Researcher: The target is a type II toxin-antitoxin system VapC family toxin from a Chloroflexota bacterium.

Target sequence: MALVVLDASVIIAFRDPADALHARAVTAFRAHVSDAFVLPASVYAEALIGPMRHGPQEVASLEQFIADFAMQIIPLTPDIARHAASLRARTPSLRLPDAFVLATGDSLGVGSVLTGDAAWLKFSPRAVLI

Starting minibinder: MENKKEKKELEELYEKLLKKFDKLYDEFEKLLEEVGPKSPSARRRLNRIFIRMLRKAKRIFMEIRREIEELEQ

The two are predicted to dock like this:
């Protein structure tokens, strides 16, 4: 069973049928139907912002979605943070929030990191554009 | 051993099931595209069912994968 990291853009696109990337996010979920999904803690935080602005019912909806797809939230450890800093330091165009996601994937040895951002393809061999 | 044969047979059945799952979902996506311009509310209802089916399918496929891995013992 392979581990697959989800970037926030994928979660947001999957949950919103009006998102331009919605169909691609669904196809990506289908392609990894037997794989274990993991969320870096930074992705969990990013996904919560919109629901928190809208109220507790929307937060509960996100929490139910995470539970329904058996997604495991991965804490940001000092080792992951150090690796993210190293990635960011070597790569001026890599934003620190994105570096946390890639570093989480490296730490777990995941098969792939799914993203809606094509720029990630140049930052990591694990990155897969949906 | 018997586990090696069972593992191979279950892997083959698993791959067949994945192909059927993909075909079903391709047909469902075609239905969503056909319905969308005619009735946005029907599209939304069908999409909710589609997503619910995907959640259930994932649980089943992860369980089958887990069973295959246990036959390594």

Modeller: Every structure and binding outcome here is computed rather than measured.

Researcher: Should I prioritize a binder with aspartate 22 to asparagine, glutamate 29 to arginine and lysine 58 to tryptophan?

Modeller: No, predicted binding falls sharply, and no reliable complex emerges. Both acids formed salt bridges with target Arg30, while Lys58 hydrogen-bonded to the target backbone at His32, Val33 and Asp35. Lost charge pairing or tryptophan's bulk could be responsible. The starting design remains our reference.

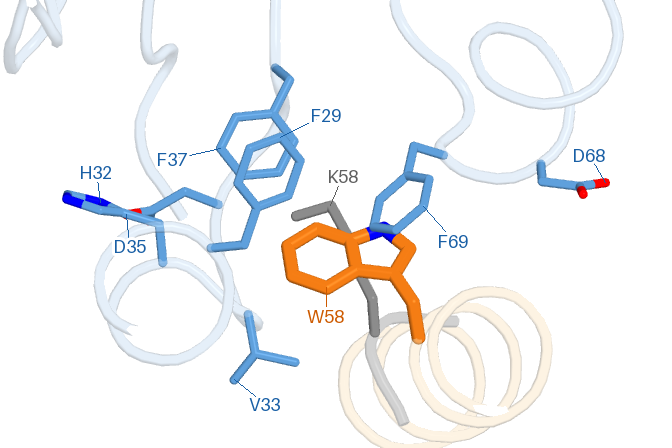
Lysine 58 to tryptophan near target His32, Val33 and Asp35, with the old side chain gray, the new orange and the target's residues blue. Here and below, any dashes link polar atoms that lie close in one sampled model; the discussion ignores those that don't recur across predictions.

Researcher: Will tyrosine 14 to arginine, phenylalanine 21 to methionine and aspartate 26 to serine let the binder engage more strongly?

Modeller: Yes, much more strongly in the predictions. On the first helix, position 14 trades a hydrogen bond to target Ser34 for contact with Met1. Position 21 leaves target Val33, and Ser26 only grazes Arg30, giving up a salt bridge. Elsewhere, binder Leu18 gains target Ser34, Asn47 hydrogen-bonds to His22 and Lys58 reaches Phe69, while binder Met62 and Glu69 release Met1. No single substitution can take the credit, and all three enter the new reference.

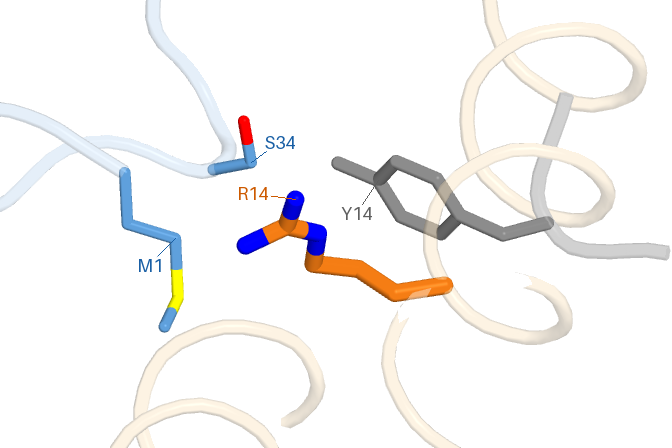
Tyrosine 14 to arginine, with target Met1 and Ser34.

Researcher: Tell me plainly whether lysine 7 to leucine with asparagine 47 to phenylalanine helps or harms binding.

Modeller: It harms predicted binding. Position 7 stays clear of the target either way. On the second helix, Phe47 rests against target His22 and Val26 but cannot make asparagine's hydrogen bond to His22. Binder Asp22 also loses its backbone hydrogen bond with target Arg30. The added nonpolar contact may not repay those losses.

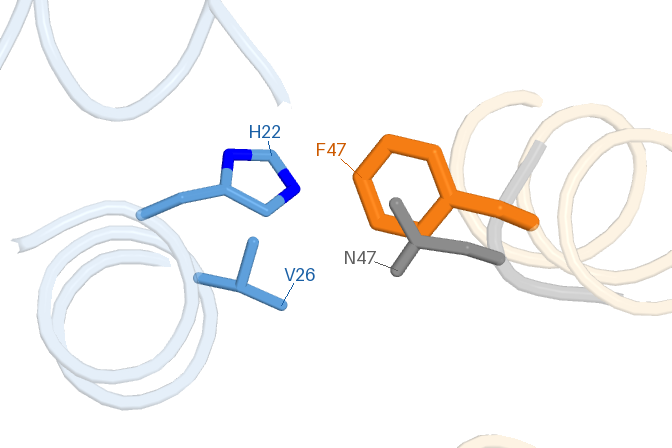
Asparagine 47 to phenylalanine, with target His22 and Val26.

Researcher: Would leucine 18 to methionine, tyrosine 25 to tryptophan and methionine 62 to tyrosine hurt how the binder sticks?

Modeller: Yes, they are predicted to hurt. Met18 still meets target Ser34, and Trp25 adds Val33 to its Arg30 contact, but Tyr62 leaves target Asp35 and Ala36 for Ala70. Binder Arg55 loses its salt bridge to target Asp68, and Lys58 its bond to the His32 backbone. The larger rings may disturb the fit.

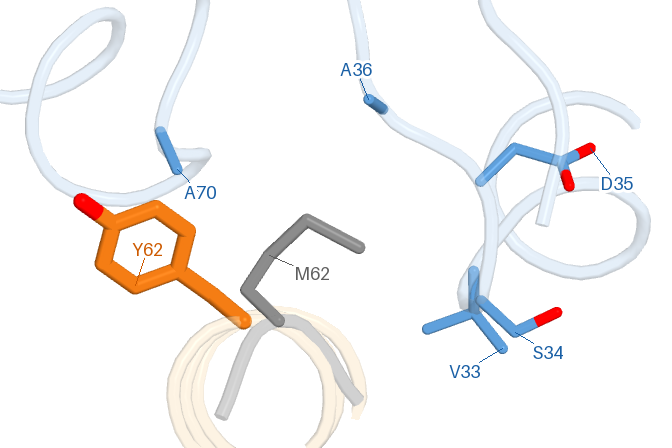
Methionine 62 to tyrosine, with target Asp35, Ala36 and Ala70.

Researcher: Is methionine 62 to histidine with arginine 65 to leucine worth prioritizing?

Modeller: No, expected binding drops steeply, and the binder's placement becomes uncertain. Met62 lay against target Asp35 and Ala36, and Arg65 against Met1 and Ala36. Shorter, less flexible replacements may struggle to cover that patch.

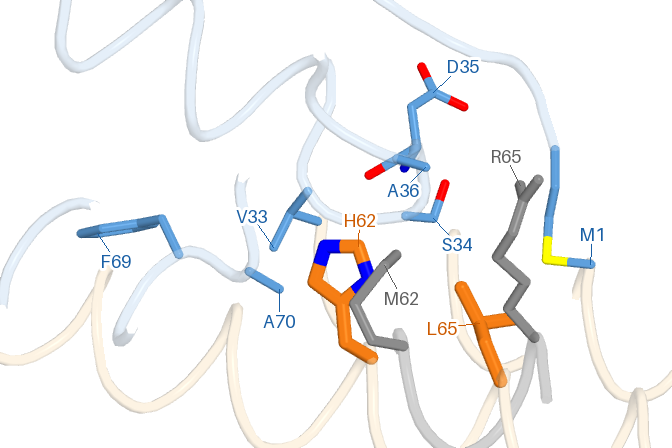
Methionine 62 to histidine and arginine 65 to leucine, laid onto the reference pose near target Met1, Asp35 and Ala36.

Researcher: Will serine 26 to arginine and leucine 54 to proline strengthen engagement?

Modeller: No, modelled binding is far weaker, with no dependable arrangement. Ser26 brushed target Arg30, so an arginine there could bring like charges together. Leu54 leaned on the same target residue, and proline, lacking a backbone amide hydrogen, probably distorts the second helix.

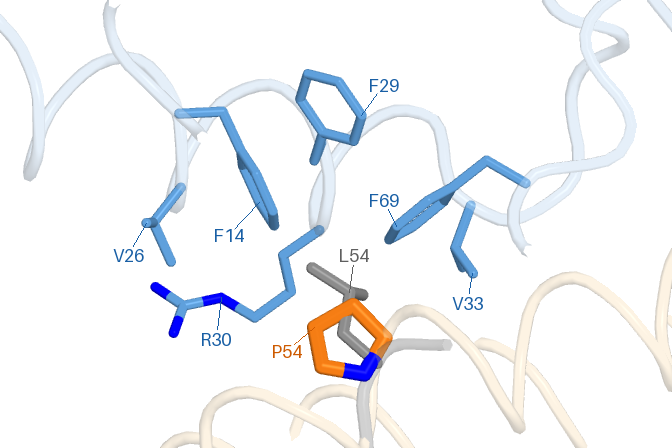
Leucine 54 to proline, with target Phe14, Arg30 and Val33.

Researcher: Do arginine 14 to valine, leucine 54 to methionine and alanine 57 to glycine help or harm?

Modeller: They harm predicted binding severely, leaving no trustworthy complex. Originally, Arg14 touched target Met1, Leu54 met Arg30, and Ala57 skimmed Val33. Valine has less reach, methionine changes the shape, and glycine tends to loosen helices, so any of them could contribute.

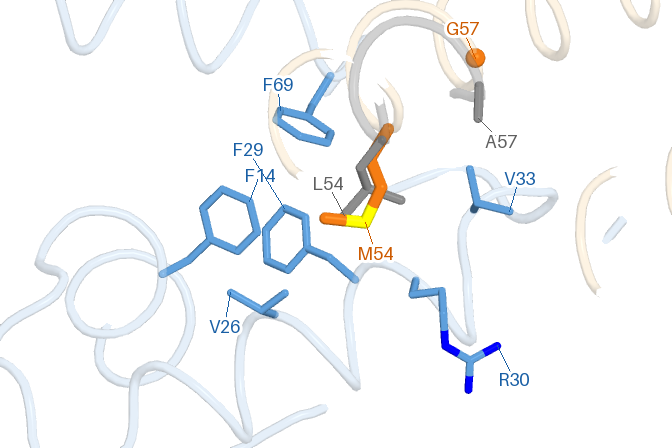
Leucine 54 to methionine and alanine 57 to glycine, with target Arg30 and Val33.

Researcher: Would tyrosine 25 to phenylalanine and lysine 58 to histidine hurt binding?

Modeller: No, they are predicted to help. Without the hydroxyl, Phe25 keeps target Arg30 and adds Val33. His58 retains lysine's contacts with target Val33, Phe37 and Phe69 and the hydrogen bond to the Asp35 backbone, though not those to His32 and Val33. Binder Arg14 gains a hydrogen bond to target Ser34. A compact ring that can still hydrogen-bond plausibly suits this partly aromatic site, but the pair is only seen together. This mutant becomes the reference.

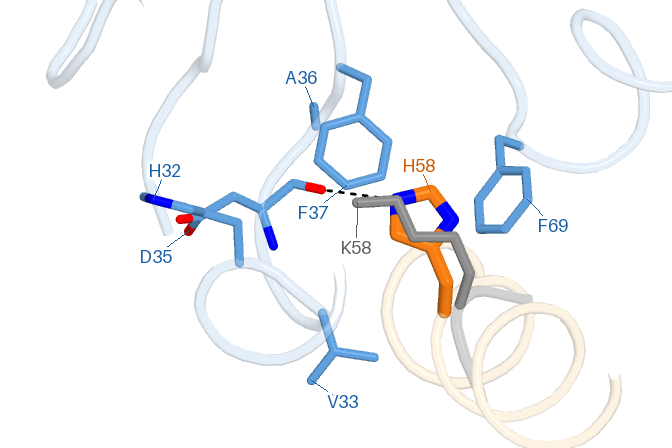
Lysine 58 to histidine, with target Val33, Asp35, Phe37 and Phe69.

Researcher: Should I put glutamate 29 to aspartate with arginine 55 to valine high on my list?

Modeller: No, computed binding falls. Asp29 keeps the salt bridge to target Arg30 but no longer lies along it. Val55 still touches target Asp68 and Phe69, without a positive charge to complement the acid. Binder Leu54 gains target Phe14, Phe29 and Val33, while Ile51 loses Val26. The shorter side chains may simply fit less well.

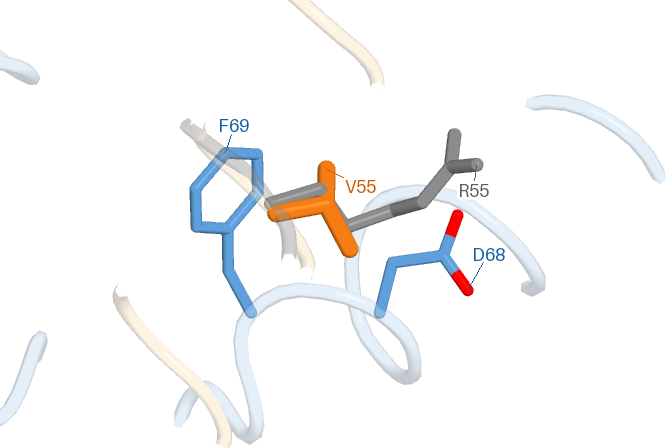
Arginine 55 to valine, with target Asp68 and Phe69.

Researcher: Will glutamate 12 to lysine, proline 40 to tyrosine and methionine 62 to leucine tighten binding?

Modeller: No, it is predicted to weaken. Positions 12 and 40 have no lasting target contact before or after. Leu62 keeps target Ala36 but loses Asp35, which again suggests methionine's reach matters, although the other substitutions could affect the binder's own fold.

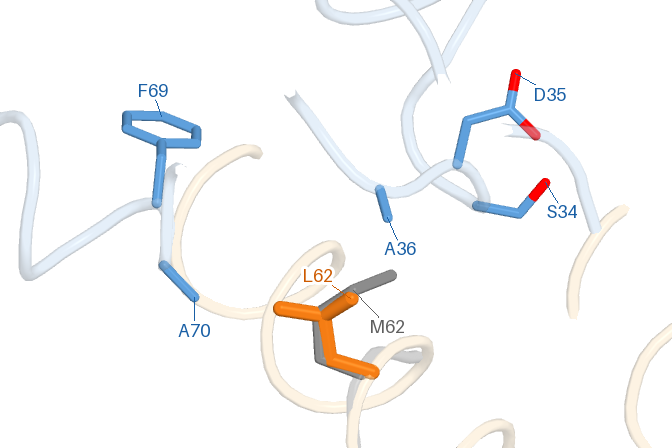
Methionine 62 to leucine, with target Asp35 and Ala36.

Researcher: Plainly, does asparagine 47 to phenylalanine with arginine 65 to methionine help or harm?

Modeller: It harms predicted binding greatly, and the binder finds no convincing position. Asn47 supplied the hydrogen bond to target His22, and Arg65 covered Met1 and Ala36. Altering both ends of the contact surface together may leave this pose poorly anchored.

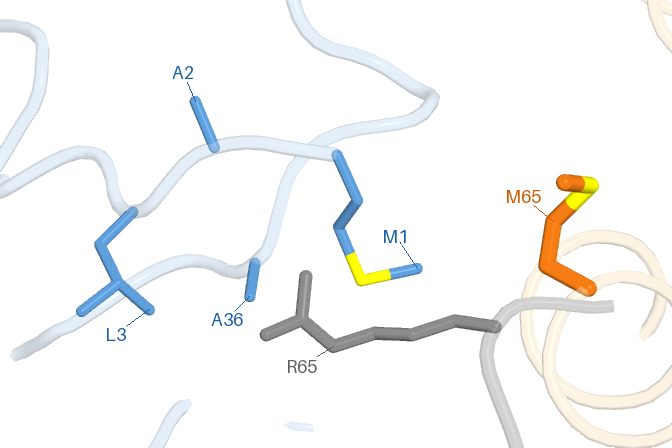
Arginine 65 to methionine, with target Met1 and Ala36.

Researcher: Would isoleucine 51 to threonine, leucine 54 to lysine and arginine 55 to lysine weaken the binder's hold?

Modeller: Yes, badly in the predictions, with no credible docking. Ile51 sat against target Phe14 and Val26, Leu54 against Arg30, and Arg55 against Asp68 and Phe69. Threonine and Lys54 probably make a greasy face too polar, and the latter also puts positive charge near target Arg30.

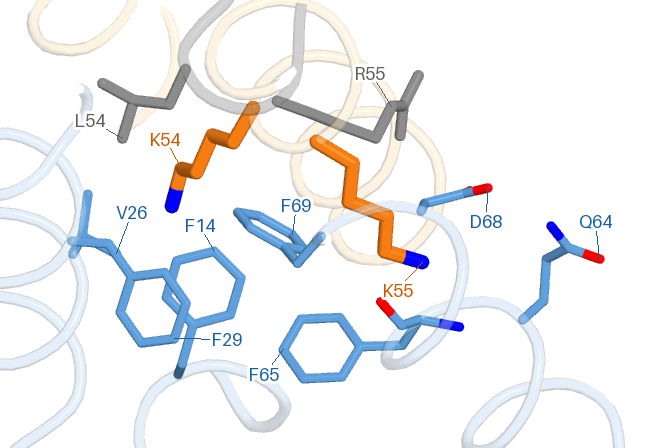
Leucine 54 to lysine and arginine 55 to lysine, with target Phe14, Asp68 and Phe69.

Researcher: Should phenylalanine 50 to tyrosine with leucine 54 to tryptophan be a priority?

Modeller: No, expected binding plunges, and the complex is too uncertain to read. Phe50 contacted target Val26, whose side chain offers a hydroxyl no partner. Tryptophan may also be too large for Leu54's place beside target Arg30.

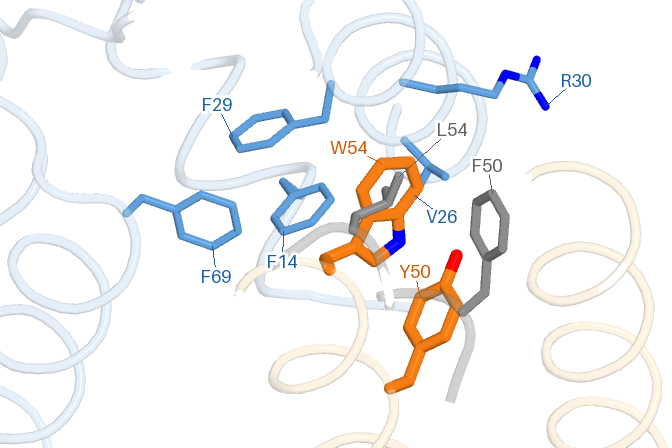
Leucine 54 to tryptophan and phenylalanine 50 to tyrosine, with target Val26 and Arg30.

Researcher: Will leucine 18 to glutamate, isoleucine 51 to leucine and arginine 55 to valine give stronger engagement?

Modeller: No, modelled binding is weaker. Glu18 adds a hydrogen bond to target Ser34, but binder Arg14 loses its own. Leu51 keeps target Phe14 and Val26, and Val55 keeps Asp68 and Phe69. Binder Leu54 gains target Phe14, Val33 and Phe69, while Phe25 loses Val33 and Glu29 stops lying along Arg30. Both Val55 mutants fare worse, though the contacts single out no cause.

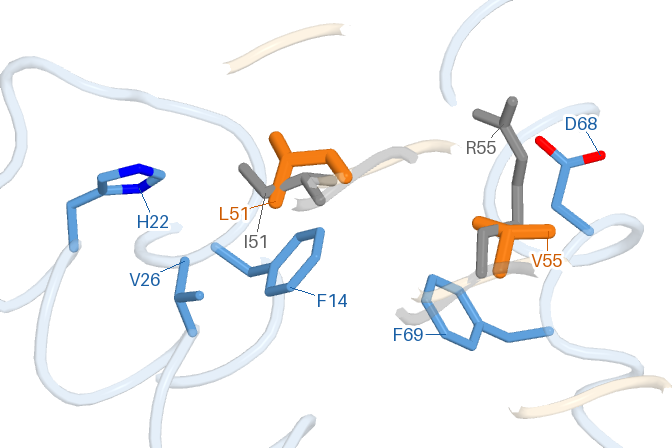
Isoleucine 51 to leucine and arginine 55 to valine, with target Phe14, Val26, Asp68 and Phe69.

Researcher: Tell me whether leucine 18 to glutamate with leucine 54 to phenylalanine helps or harms.

Modeller: It harms predicted binding substantially. Glu18 again hydrogen-bonds to target Ser34 while binder Arg14 lets go. Phe54 reaches beyond target Arg30 to Phe29, Val33 and Phe69, yet binder Phe25 loses Val33 and Asp22 loses its backbone hydrogen bond with Arg30. The ring may gain its contacts by displacing the first helix.

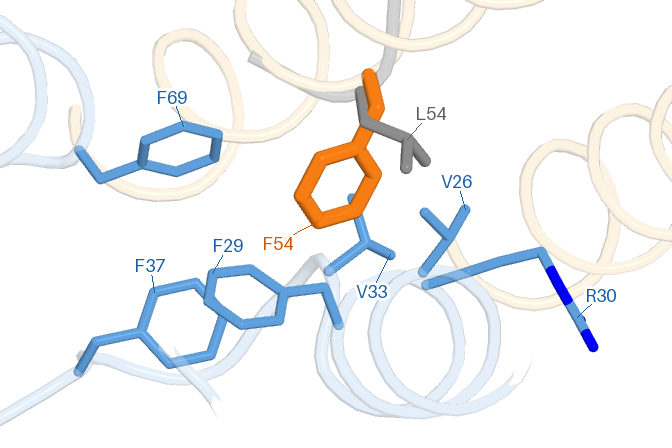
Leucine 54 to phenylalanine, with target Phe29, Arg30, Val33 and Phe69.

Researcher: Would phenylalanine 28 to tyrosine, asparagine 47 to phenylalanine and arginine 65 to methionine hurt binding?

Modeller: No, the predictions show no real effect, although the pose shifts. Position 28, previously off the interface, now hydrogen-bonds to target His22 and touches Val26. Phe47 swaps its hydrogen bond for contact with target Phe14, Arg15, Pro17 and His22, and Met65 keeps only Met1. Binder Met21 gains target Val33, and Phe25 gains Val26 and Phe29, but Arg14 loses Met1 and Ser34, and Asp22 its backbone bond with Arg30. The same mutant without Tyr28 fares far worse, so tyrosine appears to compensate, perhaps by restoring a partner for target His22. The reference stands.

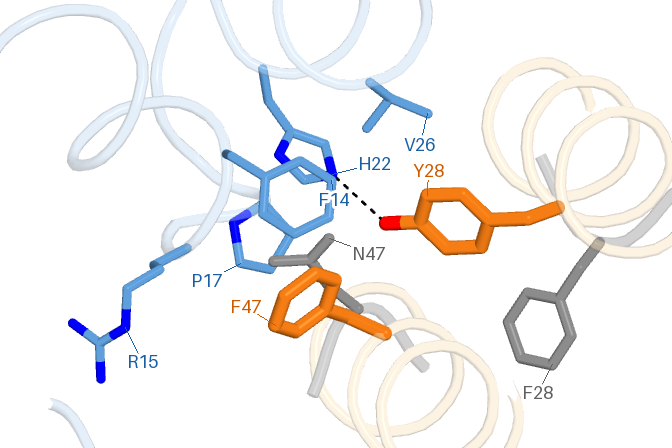
Asparagine 47 to phenylalanine and phenylalanine 28 to tyrosine near target Phe14, Pro17, His22 and Val26, with the old binder laid onto the new pose.

Researcher: Which design is best overall?

Modeller: The one carrying Arg14, Met21, Phe25, Ser26 and His58. Its modelled interface is confident, and its predicted binding is far better than the start's.

Final sequence: MENKKEKKELEELREKLLKKMDKLFSEFEKLLEEVGPKSPSARRRLNRIFIRMLRKAHRIFMEIRREIEELEQ

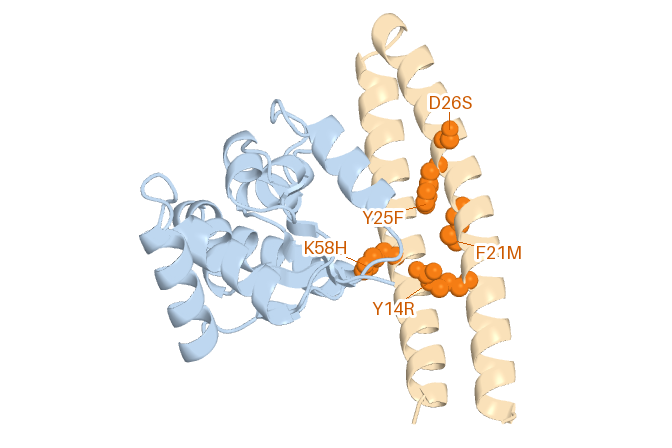
The whole final complex, with the target pale blue, the binder pale orange and side chains that differ from the start as orange spheres.

Researcher: What does this target want from a binder?

Modeller: The predictions favor a nonpolar center with polar anchors, though grouped substitutions make individual preferences tentative. Binder Phe25, Phe50, Ile51, Leu54 and Phe61 cover the target surface around Phe14, Val26, Arg30 and Val33. Acids at binder positions 22 and 29 pair with target Arg30, and His58 combines contact with target Phe37 and Phe69 with a bond to the Asp35 backbone.

At the edges, they favor a hydrogen-bonding partner for target His22, such as binder Asn47, and Arg55 beside target Asp68. Binder Arg14, Leu18, Met62 and Arg65 supply the reach to cover target Met1 and the Ser34 to Ala36 loop.

They disfavor new positive charge near target Arg30, shortening binder Arg55, and replacing Met62 or especially Leu54, where every mutant is predicted to bind far worse. Extra contacts are no guarantee of improvement when existing anchors give way.